Target: stress-response A/B barrel domain-containing protein from Myxococcales bacterium. All structures and effects described here are model predictions, and none has been tested in the laboratory.

Target sequence: MTVARVVLIKLKPELVGRAGRAALAADIRGALEGEPGLSRLAVELPADADAERSWDLSVRLELPSLDAFERLAARERYKALFEVVVPERAVVVKAWSFSPA

Starting antibody Fv, the first parent, with each chain (H: heavy, L: light) numbered sequentially from its first residue: VH: QVQLVQSGAEVKETGESLNISCKVSGNNFIAHEYSWVRQMPGNGLEWMGRIYPYRGNTNYRPSFQGHVTISADKSTSTAYLQWRSLKASDTAMYYCARRGGSFTPTEMILVGLDIWGQGTMVTVSS VL: EIVMTQSPLTLPVTPGAPASISCRSSQSQGPGGRPLLVDWYLQKPGQSPQLLIYLNSNRFSGVPDRFSGSGSGTDFTLKISRVEAEDVGVYYCMQLGKTNDFGQGTRLEIK

Predicted complex (target, then binder):
Amino acid sequence: MTVARVVLIKLKPELVGRAGRAALAADIRGALEGEPGLSRLAVELPADADAERSWDLSVRLELPSLDAFERLAARERYKALFEVVVPERAVVVKAWSFSPA
Amino acid sequence: QVQLVQSGAEVKETGESLNISCKVSGNNFIAHEYSWVRQMPGNGLEWMGRIYPYRGNTNYRPSFQGHVTISADKSTSTAYLQWRSLKASDTAMYYCARRGGSFTPTEMILVGLDIWGQGTMVTVSS
Amino acid sequence: EIVMTQSPLTLPVTPGAPASISCRSSQSQGPGGRPLLVDWYLQKPGQSPQLLIYLNSNRFSGVPDRFSGSGSGTDFTLKISRVEAEDVGVYYCMQLGKTNDFGQGTRLEIK
């Protein structure tokens, strides 16, 4: 069953803005684009005022299964991204996996 | 158990250089930011600056920019606060502090300066 | 830089009574036009500071539930519902931003 991993990132106050968003987005793409098993990667900016007040980046990963996500999450590049790079930049991260209804 | 252990007290003269250290144990050093905080005798707390050890980038309060250097050594899990030329007004207690996080499978939240070193007293005589 | 102004600077309290410490910022918004984020710290006599409240209202692990934080805009408050002898010390608010900015401190004393 295909899954979507959804990640919402609120940057630390000192990094909020176009430059901080672009830098982390580039790091996320650099770590995840081209990874085996990842069928889609979207890294997106807040599009309206409500999102702007709450979040700096939205990340959506699409994978063929939860097992595929677990294999991706075990890779060193993924771990470095979400255990070091993102926590260094973020004040809040929310993340969940979803399946088709 | 996370610990921040600072180097011992220093007695110096104006114009001398100084490097004080903050050794971190019990966590992943590069996954956290570290701040230095000054407390002059009889006064409140004053944030001086921070470092993100993974890439080594820093931010300073403008009044400390150019007077001190904050650095980190990833191989020894140690943060540093350095002066090239001490002033009498540098007489103070200096704390290092880690900015921690709360981690669950579905969220990470920054918690603030959750672990502090014991402090390093620096006395600068003219 | 944001100036954080605490009041009162000295707070004598009868044991068991409530206490309230105020922190006012020089501006209502931080980077990106977002609400300010404020932590609260306690420095007991002869000790390093310790975290009490983070991100305006979250109680840090191990902090008694008699401590609570609140606030928005420019006004932030730390409350202690029933002061105990172990609560003696200096309380600091700290704003998180491009710089981290401490208030000047509030000394809580038992009278």

## Trial 1: H:T106V/L:R34F

H:T106 sits in CDR-H3, where its backbone hydrogen-bonds with the backbone of target A95 and its side chain packs against target W96. L:R34, in CDR-L1, forms a salt bridge with target D56, hydrogen-bonds through its side chain to the backbone of target E52 and W55, and packs on target V16. It also lies near target R21, a like charge.

With both mutations, the design is far less likely to bind, by the model, and the parent stays. The model no longer places the antibody on the target with any certainty, so there are no new contacts to compare. One plausible factor is that phenylalanine has no charge to offer D56, but the trial doesn't separate the two mutations.

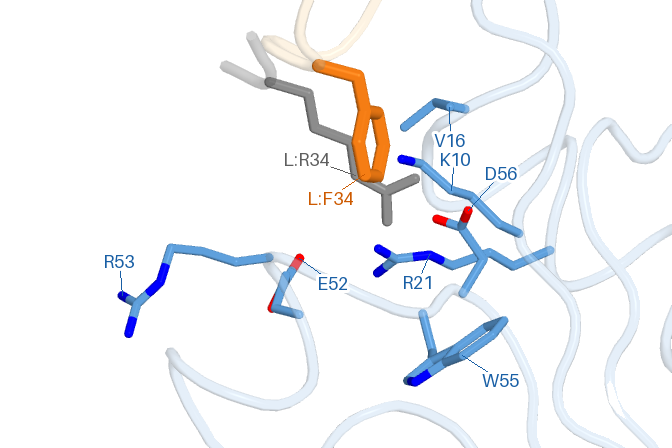
Close-up of L:R34F, with the old side chain gray, the new one orange and target residues including V16, E52 and D56 blue. Dashes in these pictures mark polar contacts in a single prediction; a bond that most other predictions lack is treated as absent in the text.

## Trial 2: L:P31F/L:G32D

Both mutations fall in CDR-L1. L:P31 packs on target P13, while its neighbor L:G32 makes only slight contact with target V16.

The pair is disfavored by the calculation, and the parent is kept. F31 has no lasting contact with the target, and D32 now lies against P13 and V16. Elsewhere, H:R50 loses its packing on target E14. A likely reason is that a charged aspartate gains little beside two nonpolar residues, though F31 may share the cost.

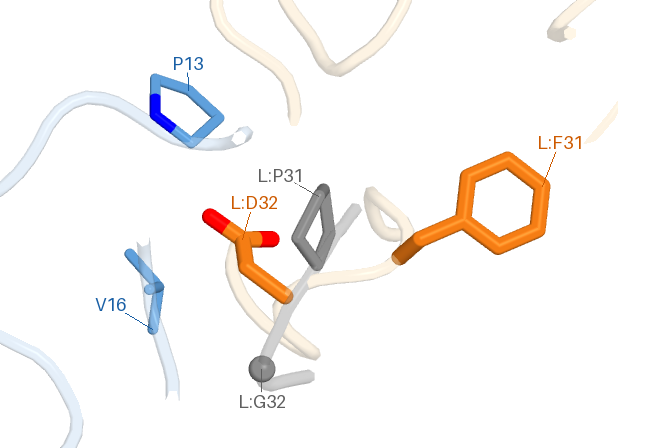
Close-up of L:G32D and L:P31F beside target P13 and V16.

## Trial 3: H:Y52F/L:R34E

H:Y52, in CDR-H2, hydrogen-bonds to target E14 and packs on target E88. L:R34 is again the residue that pairs with target D56.

Predicted affinity decreases greatly, so the parent doesn't change. As in trial 1, the modelled complex is too uncertain for its contacts to be read. Glutamate reverses the charge at position 34 and would be expected to repel D56 where arginine attracts it. Y52F also removes a hydroxyl, and its share can't be told from this trial.

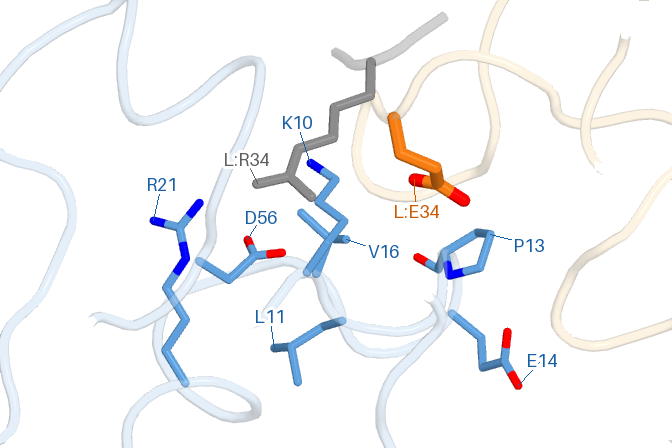
Close-up of L:R34E, with target residues including V16, R21 and D56.

## Trial 4: H:R50L/H:Y54K

These are two CDR-H2 positions. H:R50 forms a salt bridge with target E14 and packs on it. H:Y54 lays its ring against target V84, V85 and E88.

By the model, the double mutant is less likely to bind than the parent, which remains in place. L50 has no lasting contact with the target, and K54 keeps only the packing on V84. Leucine can't form an ion pair with E14, and lysine lacks the aromatic ring, so either change could contribute.

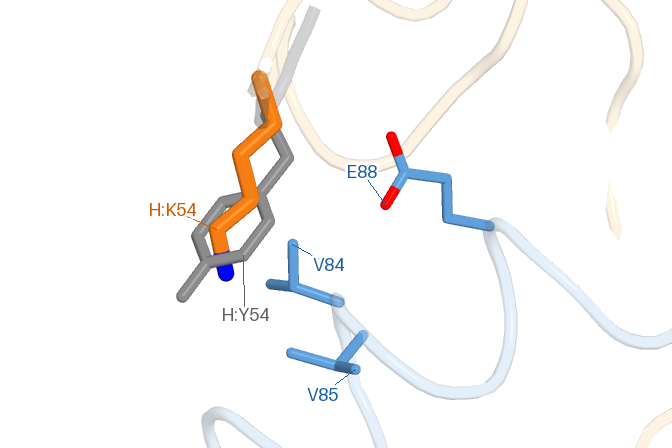
Close-up of H:Y54K near target V84, V85 and E88.

## Trial 5: H:N57D/H:T106S

H:N57, in CDR-H2, makes only slight contact with target E88. H:T106 has the backbone pairing with A95 and the packing on W96 described in trial 1.

The calculation sees essentially no change, and the parent is retained. S106 keeps both of the threonine's contacts, D57 loses the slight touch on E88, and H:Y52 gains packing on target K12. Serine is small and polar like threonine, which probably explains why this strand-like pairing survives.

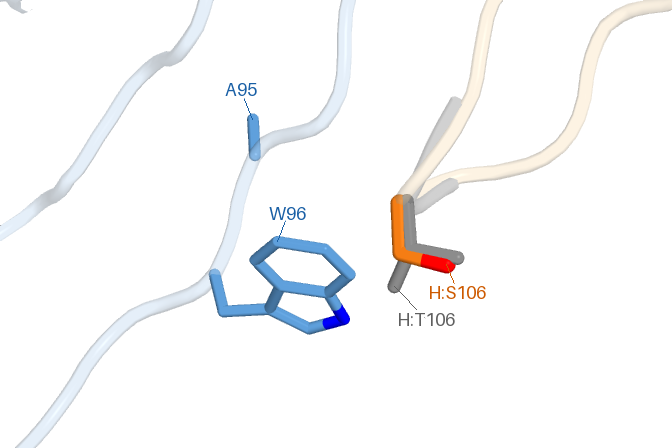
Close-up of H:T106S beside target A95 and W96.

## Trial 6: H:N28R/H:F103R

H:N28, in CDR-H1, has slight contact with target V84. H:F103, in CDR-H3, has no lasting contact with the target.

This pair is favored by the calculation, and the design carrying R28 and R103 becomes the parent. R28 forms salt bridges with target E76 and E83, while R103 only grazes F82, E83 and P87. L:L37 gains packing on target V91, but H:R50 loses its packing on E14 and H:E107 its salt bridge with target K94. The likeliest gain is positive charge placed near acidic residues, most visibly at R28, although R103 arrives with it.

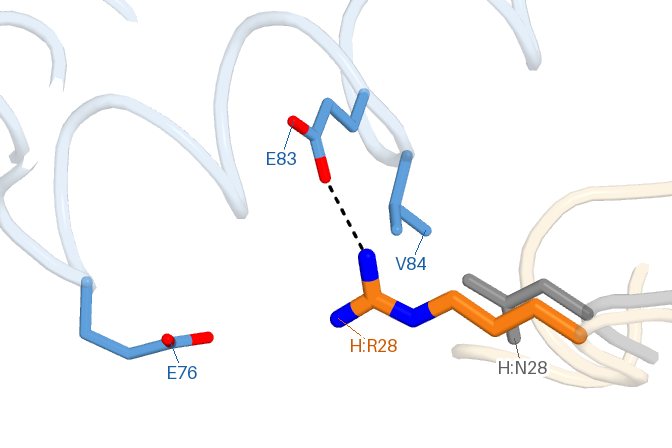
Close-up of H:N28R near target E76, E83 and V84.

## Trial 7: H:S102E/L:G30Y

Neither H:S102, in CDR-H3, nor L:G30, in CDR-L1, has a lasting contact with the target in the parent.

Predicted affinity increases, and both E102 and Y30 are carried into the new parent. Y30 packs on target P13, taking over from L:P31, which lets go of it. E102 still has no lasting contact. A tyrosine ring suits a proline surface, so Y30 is the more readable change, but nothing here isolates it from E102.

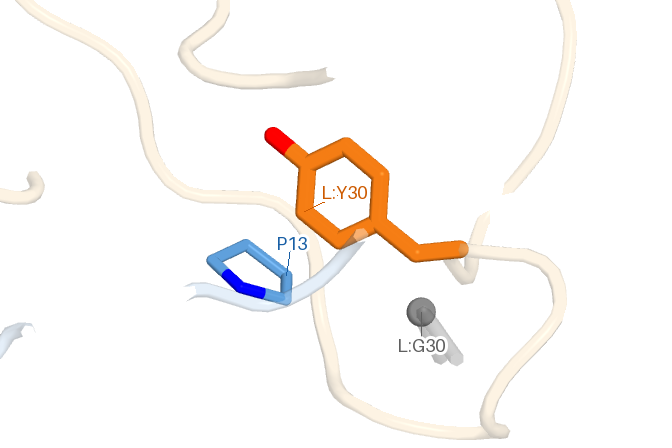
Close-up of L:G30Y at target P13.

## Trial 8: H:T106W/L:R34F

H:T106 still pairs with A95 and packs on W96. L:R34 still bridges to D56, packs on V16 and hydrogen-bonds to the backbone of E52.

The model rates this design far less likely to bind, and the parent stands. W106 keeps both of the threonine's contacts. F34 packs on target K10, P13 and V16, but its salt bridge and hydrogen bond are gone. This suggests that added nonpolar packing doesn't make up for the lost charge pairing, with the caveat that the bulky W106 may also cost something.

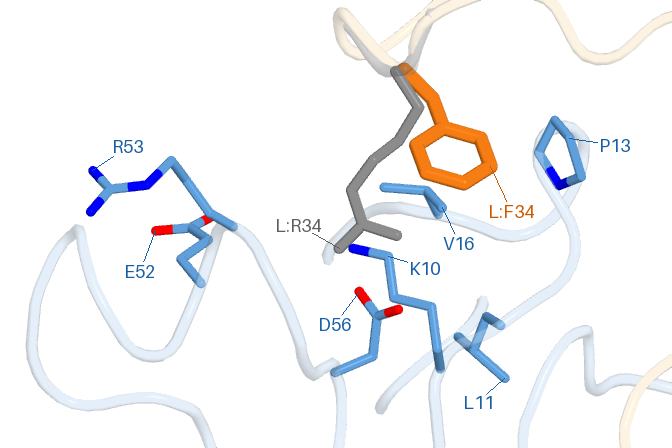
Close-up of L:R34F, with target residues including K10, P13, V16 and D56.

## Trial 9: H:I30K/H:R50Y

H:I30, in CDR-H1, packs on target V84. H:R50 holds its salt bridge with E14.

Together the mutations are disfavored by the calculation, leaving the parent as it was. K30 and Y50 make only slight contact with V84 and E14. There are gains nearby: H:A31 packs on V84, H:Y52 hydrogen-bonds to the backbone of V84, and H:N57 hydrogen-bonds to E88. However, Y52 gives up its hydrogen bond to K12. The probable cost is a nonpolar contact and an ion pair both weakened at once.

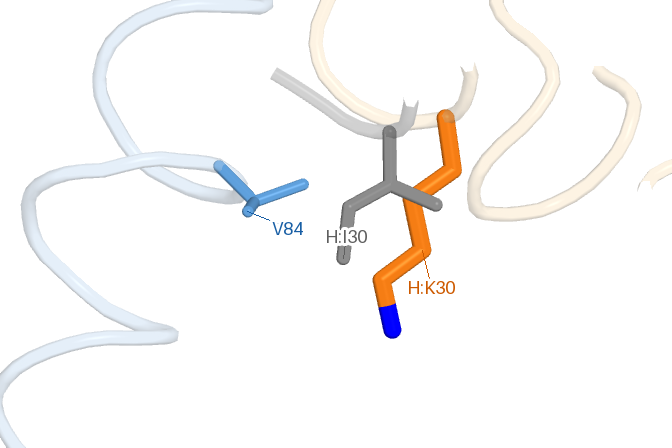
Close-up of H:I30K at target V84.

## Trial 10: H:L110F/L:R34Y

H:L110, in CDR-H3, packs on target K12 and V91 and pairs backbone to backbone with V91. L:R34 has the same contacts as in trial 8.

A large drop in predicted affinity follows, and the parent is unchanged. F110 keeps the backbone pairing and packs on A90 and V91, but not on K12. Y34 packs on K10 and V16 without the bridge to D56, and L:L55 loses its packing on V91. Tyrosine is polar but uncharged, so the missing ion pair is again a reasonable suspect, with F110 as a possible second.

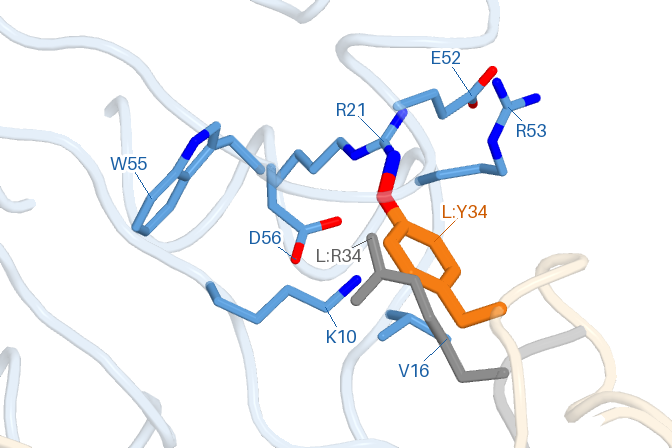
Close-up of L:R34Y, with target residues including K10, V16, E52 and D56.

## Trial 11: H:R55W/L:L55V

H:R55, in CDR-H2, forms a salt bridge with target D27 and lies near the like charge of target R89. L:L55, in CDR-L2, packs on target V91.

By the model, this version is far less likely to bind, and it is not carried forward. W55 packs on V85 but can't pair with D27, and V55 has no lasting contact. H:I30 also loses V84, and H:Y54 loses V85. The large tryptophan may crowd these neighbors, though the contacts don't prove it.

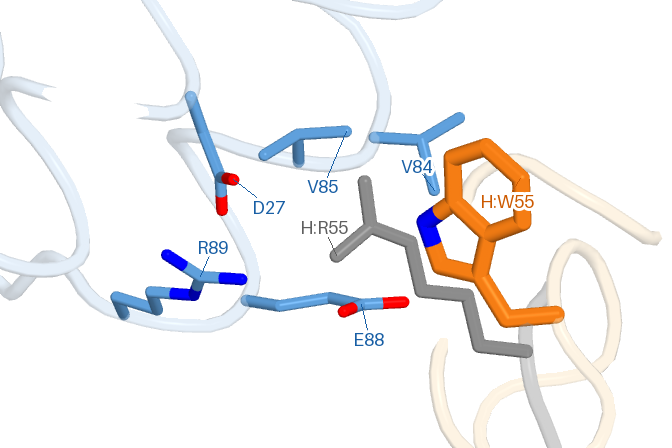
Close-up of H:R55W, with target residues including D27, V85 and R89.

## Trial 12: H:Y52F/H:I109R

H:Y52 now hydrogen-bonds to K12 and packs on E88. H:I109, in CDR-H3, has slight contact with V91.

Predicted affinity holds about level, so the parent remains. F52 loses the hydrogen bond but packs on V84 and E88, while R109 packs on target V92. H:N57 gains a hydrogen bond to E88, and H:R50 comes near K12, a like charge. Phenylalanine keeps the aromatic ring, which may be why the change is tolerated here, unless R109 offsets a cost.

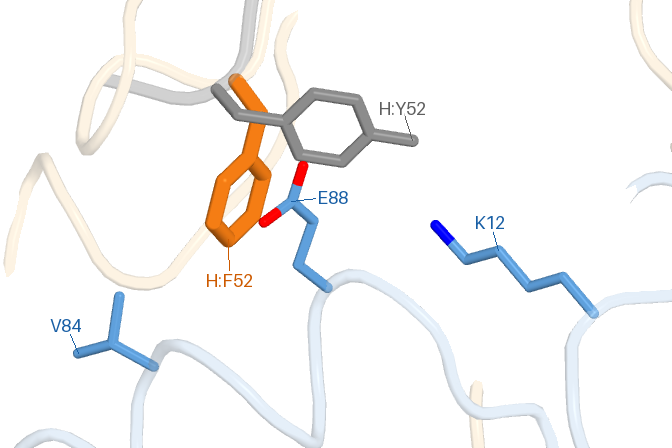
Close-up of H:Y52F near target K12, V84 and E88.

## Trial 13: H:Y52P/H:T106S

H:Y52 has the contacts given in trial 12, and H:T106 still pairs with A95 and packs on W96.

The calculation disfavors the combination, and the parent holds. P52 still packs on E88 but has lost the hydrogen bond to K12. S106 keeps both contacts, H:R55 gains packing on E88, and H:E107 regains its salt bridge with K94. Since T106S was also present in trial 5, where little changed, suspicion leans toward proline, which has neither ring aromaticity nor a hydroxyl.

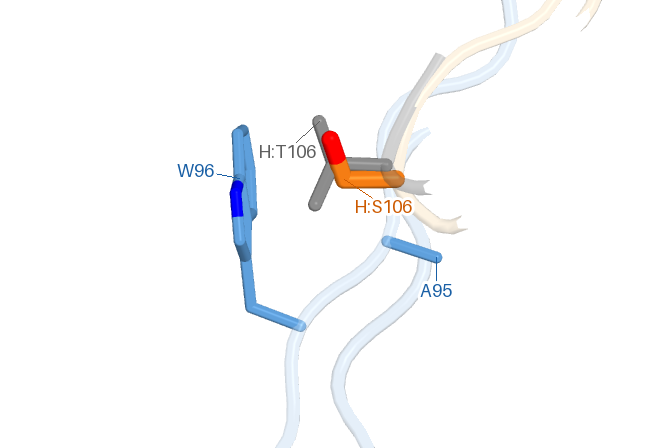
Close-up of H:T106S beside target A95 and W96.

## Trial 14: H:I30V/H:R103Y

H:I30 packs on V84. H:R103 now hydrogen-bonds through its side chain to the backbone of E83.

The model finds no clear difference, and the parent is kept. V30 makes slight contact with V84 and E88, and Y103 only slight contact with P87. Valine is nonpolar like isoleucine, which fits the small effect. The lost hydrogen bond at 103 has no visible price.

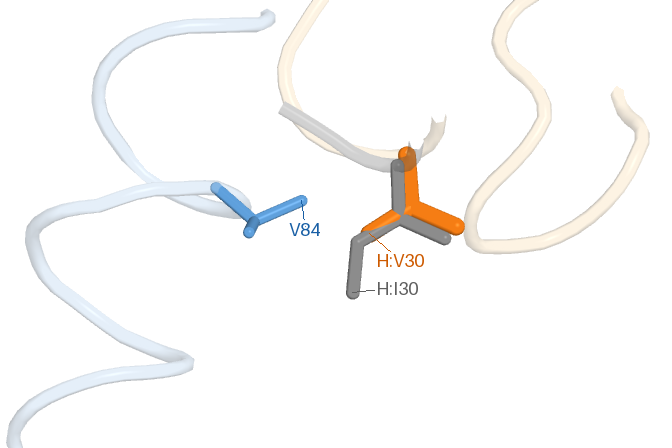
Close-up of H:I30V at target V84.

## Trial 15: H:Y54E/H:E107D

H:Y54 packs on V84 and V85. H:E107, in CDR-H3, packs on K94.

Predicted affinity decreases sharply, and the parent stays. E54 only brushes V84, while D107 forms a salt bridge with K94. L:R34 gains packing on target R53, but H:R55 loses its salt bridge with D27. A charged glutamate is a poor replacement for an aromatic ring against two valines, which probably matters, though E107D is not cleared.

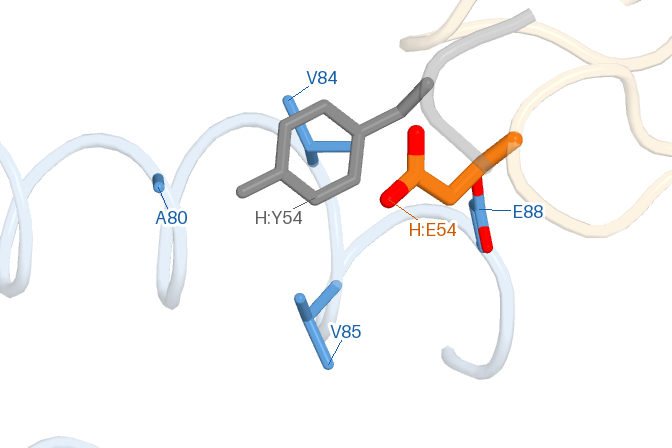
Close-up of H:Y54E, with target residues including V84, V85 and E88.

## Trial 16: H:G101R/H:M108I

Both positions are in CDR-H3. H:G101 has no lasting contact. H:M108 packs on target P87, A90 and V93 and pairs backbone to backbone with V93.

The calculation favors this pair, and R101 and I108 enter the new parent. R101 packs on P87 and hydrogen-bonds through its side chain to that residue's backbone, despite lying near K12, a like charge. I108 keeps P87 and the V93 pairing but drops A90 and the V93 packing. H:E107 regains its salt bridge with K94, and L:L55 loses V91. R101's new contacts are the likelier source of the gain, although M108I is not tested alone.

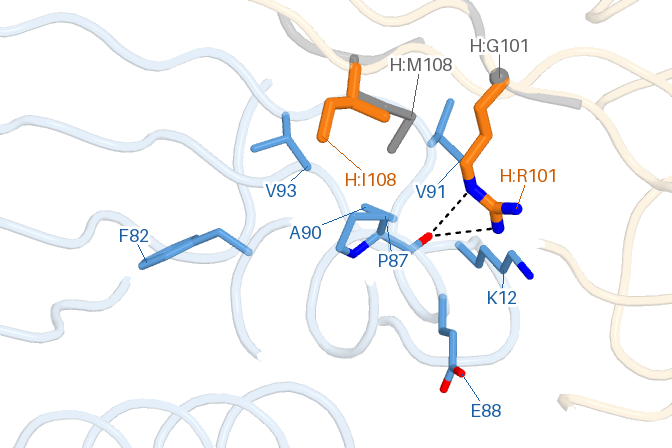
Close-up of H:M108I and H:G101R, with target residues including K12, P87 and V93.

## Trial 17: H:Y52W/L:G32D

H:Y52 hydrogen-bonds to K12 and packs on E88. L:G32 has slight contact with V16.

This pair is less likely to bind, by the model, and the parent is retained. W52 packs on E88 without the hydrogen bond to K12, and D32 packs on V16. A charge against a nonpolar valine is again a poor match, and the lost hydrogen bond may add to it.

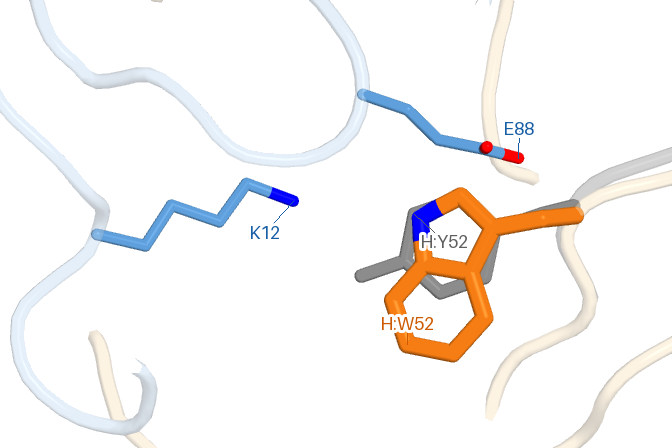
Close-up of H:Y52W near target K12 and E88.

## Trial 18: H:R55G/L:Q29G

H:R55 forms its salt bridge with D27 close to R89. L:Q29, in CDR-L1, has no lasting contact with the target.

Predicted affinity stays about the same, and the parent is not replaced. Neither glycine has a lasting contact. Losing the D27 bridge without a clear penalty is not explained by the contacts; relief from the like charge of R89 may balance it.

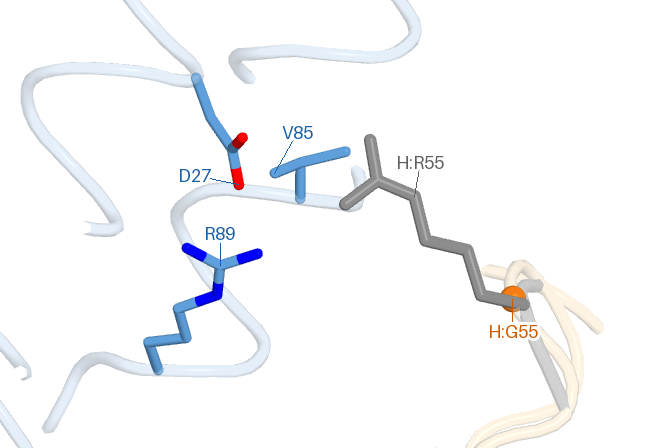
Close-up of H:R55G near target D27, V85 and R89.

## Final design

The parent from trial 16 is the best design overall. It carries H:N28R/H:G101R/H:S102E/H:F103R/H:M108I/L:G30Y and is far more likely to bind than the starting design, by the model.

Final sequence: VH: QVQLVQSGAEVKETGESLNISCKVSGNRFIAHEYSWVRQMPGNGLEWMGRIYPYRGNTNYRPSFQGHVTISADKSTSTAYLQWRSLKASDTAMYYCARRGRERTPTEIILVGLDIWGQGTMVTVSS VL: EIVMTQSPLTLPVTPGAPASISCRSSQSQYPGGRPLLVDWYLQKPGQSPQLLIYLNSNRFSGVPDRFSGSGSGTDFTLKISRVEAEDVGVYYCMQLGKTNDFGQGTRLEIK

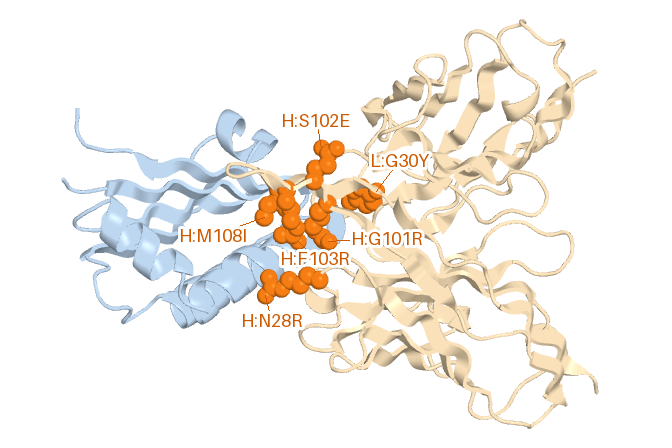
The whole final complex, target pale blue and binder pale orange, with side chains that differ from the start as orange spheres.

## What this target wants from a binder

The predictions favor arginine at L:34, facing target D56 and the backbone of E52. Phenylalanine, tyrosine and glutamate there all appear in designs that fare far worse, though always beside a second mutation. In CDR-H2, they favor arginine at H:50 for E14 and an aromatic ring at H:54 for V84 and V85. Leucine or tyrosine at 50, and lysine or glutamate at 54, occur only in losing pairs.

At H:52, tyrosine is the safest choice. Phenylalanine is tolerated in one pair but not in another that also loses L:R34, and proline and tryptophan appear only in weaker designs. H:30 suits a nonpolar residue, with valine about as good as isoleucine.

In CDR-H3, backbone pairing with V91, V93 and A95 runs through the final interface. Threonine or serine fits at H:106, while valine and tryptophan remain unresolved because both came with L:R34F. Arginines at H:28, H:101 and H:103 arrive in improved designs, reaching E83 and P87, but 103 also accepts tyrosine. L:Y30 against P13 looks useful, with its credit shared with H:E102.

What to avoid is aspartate at L:32, present in two weaker designs, and tryptophan at H:55, which is suspect but untested alone. The arginine at H:55 seems dispensable, since glycine does about as well.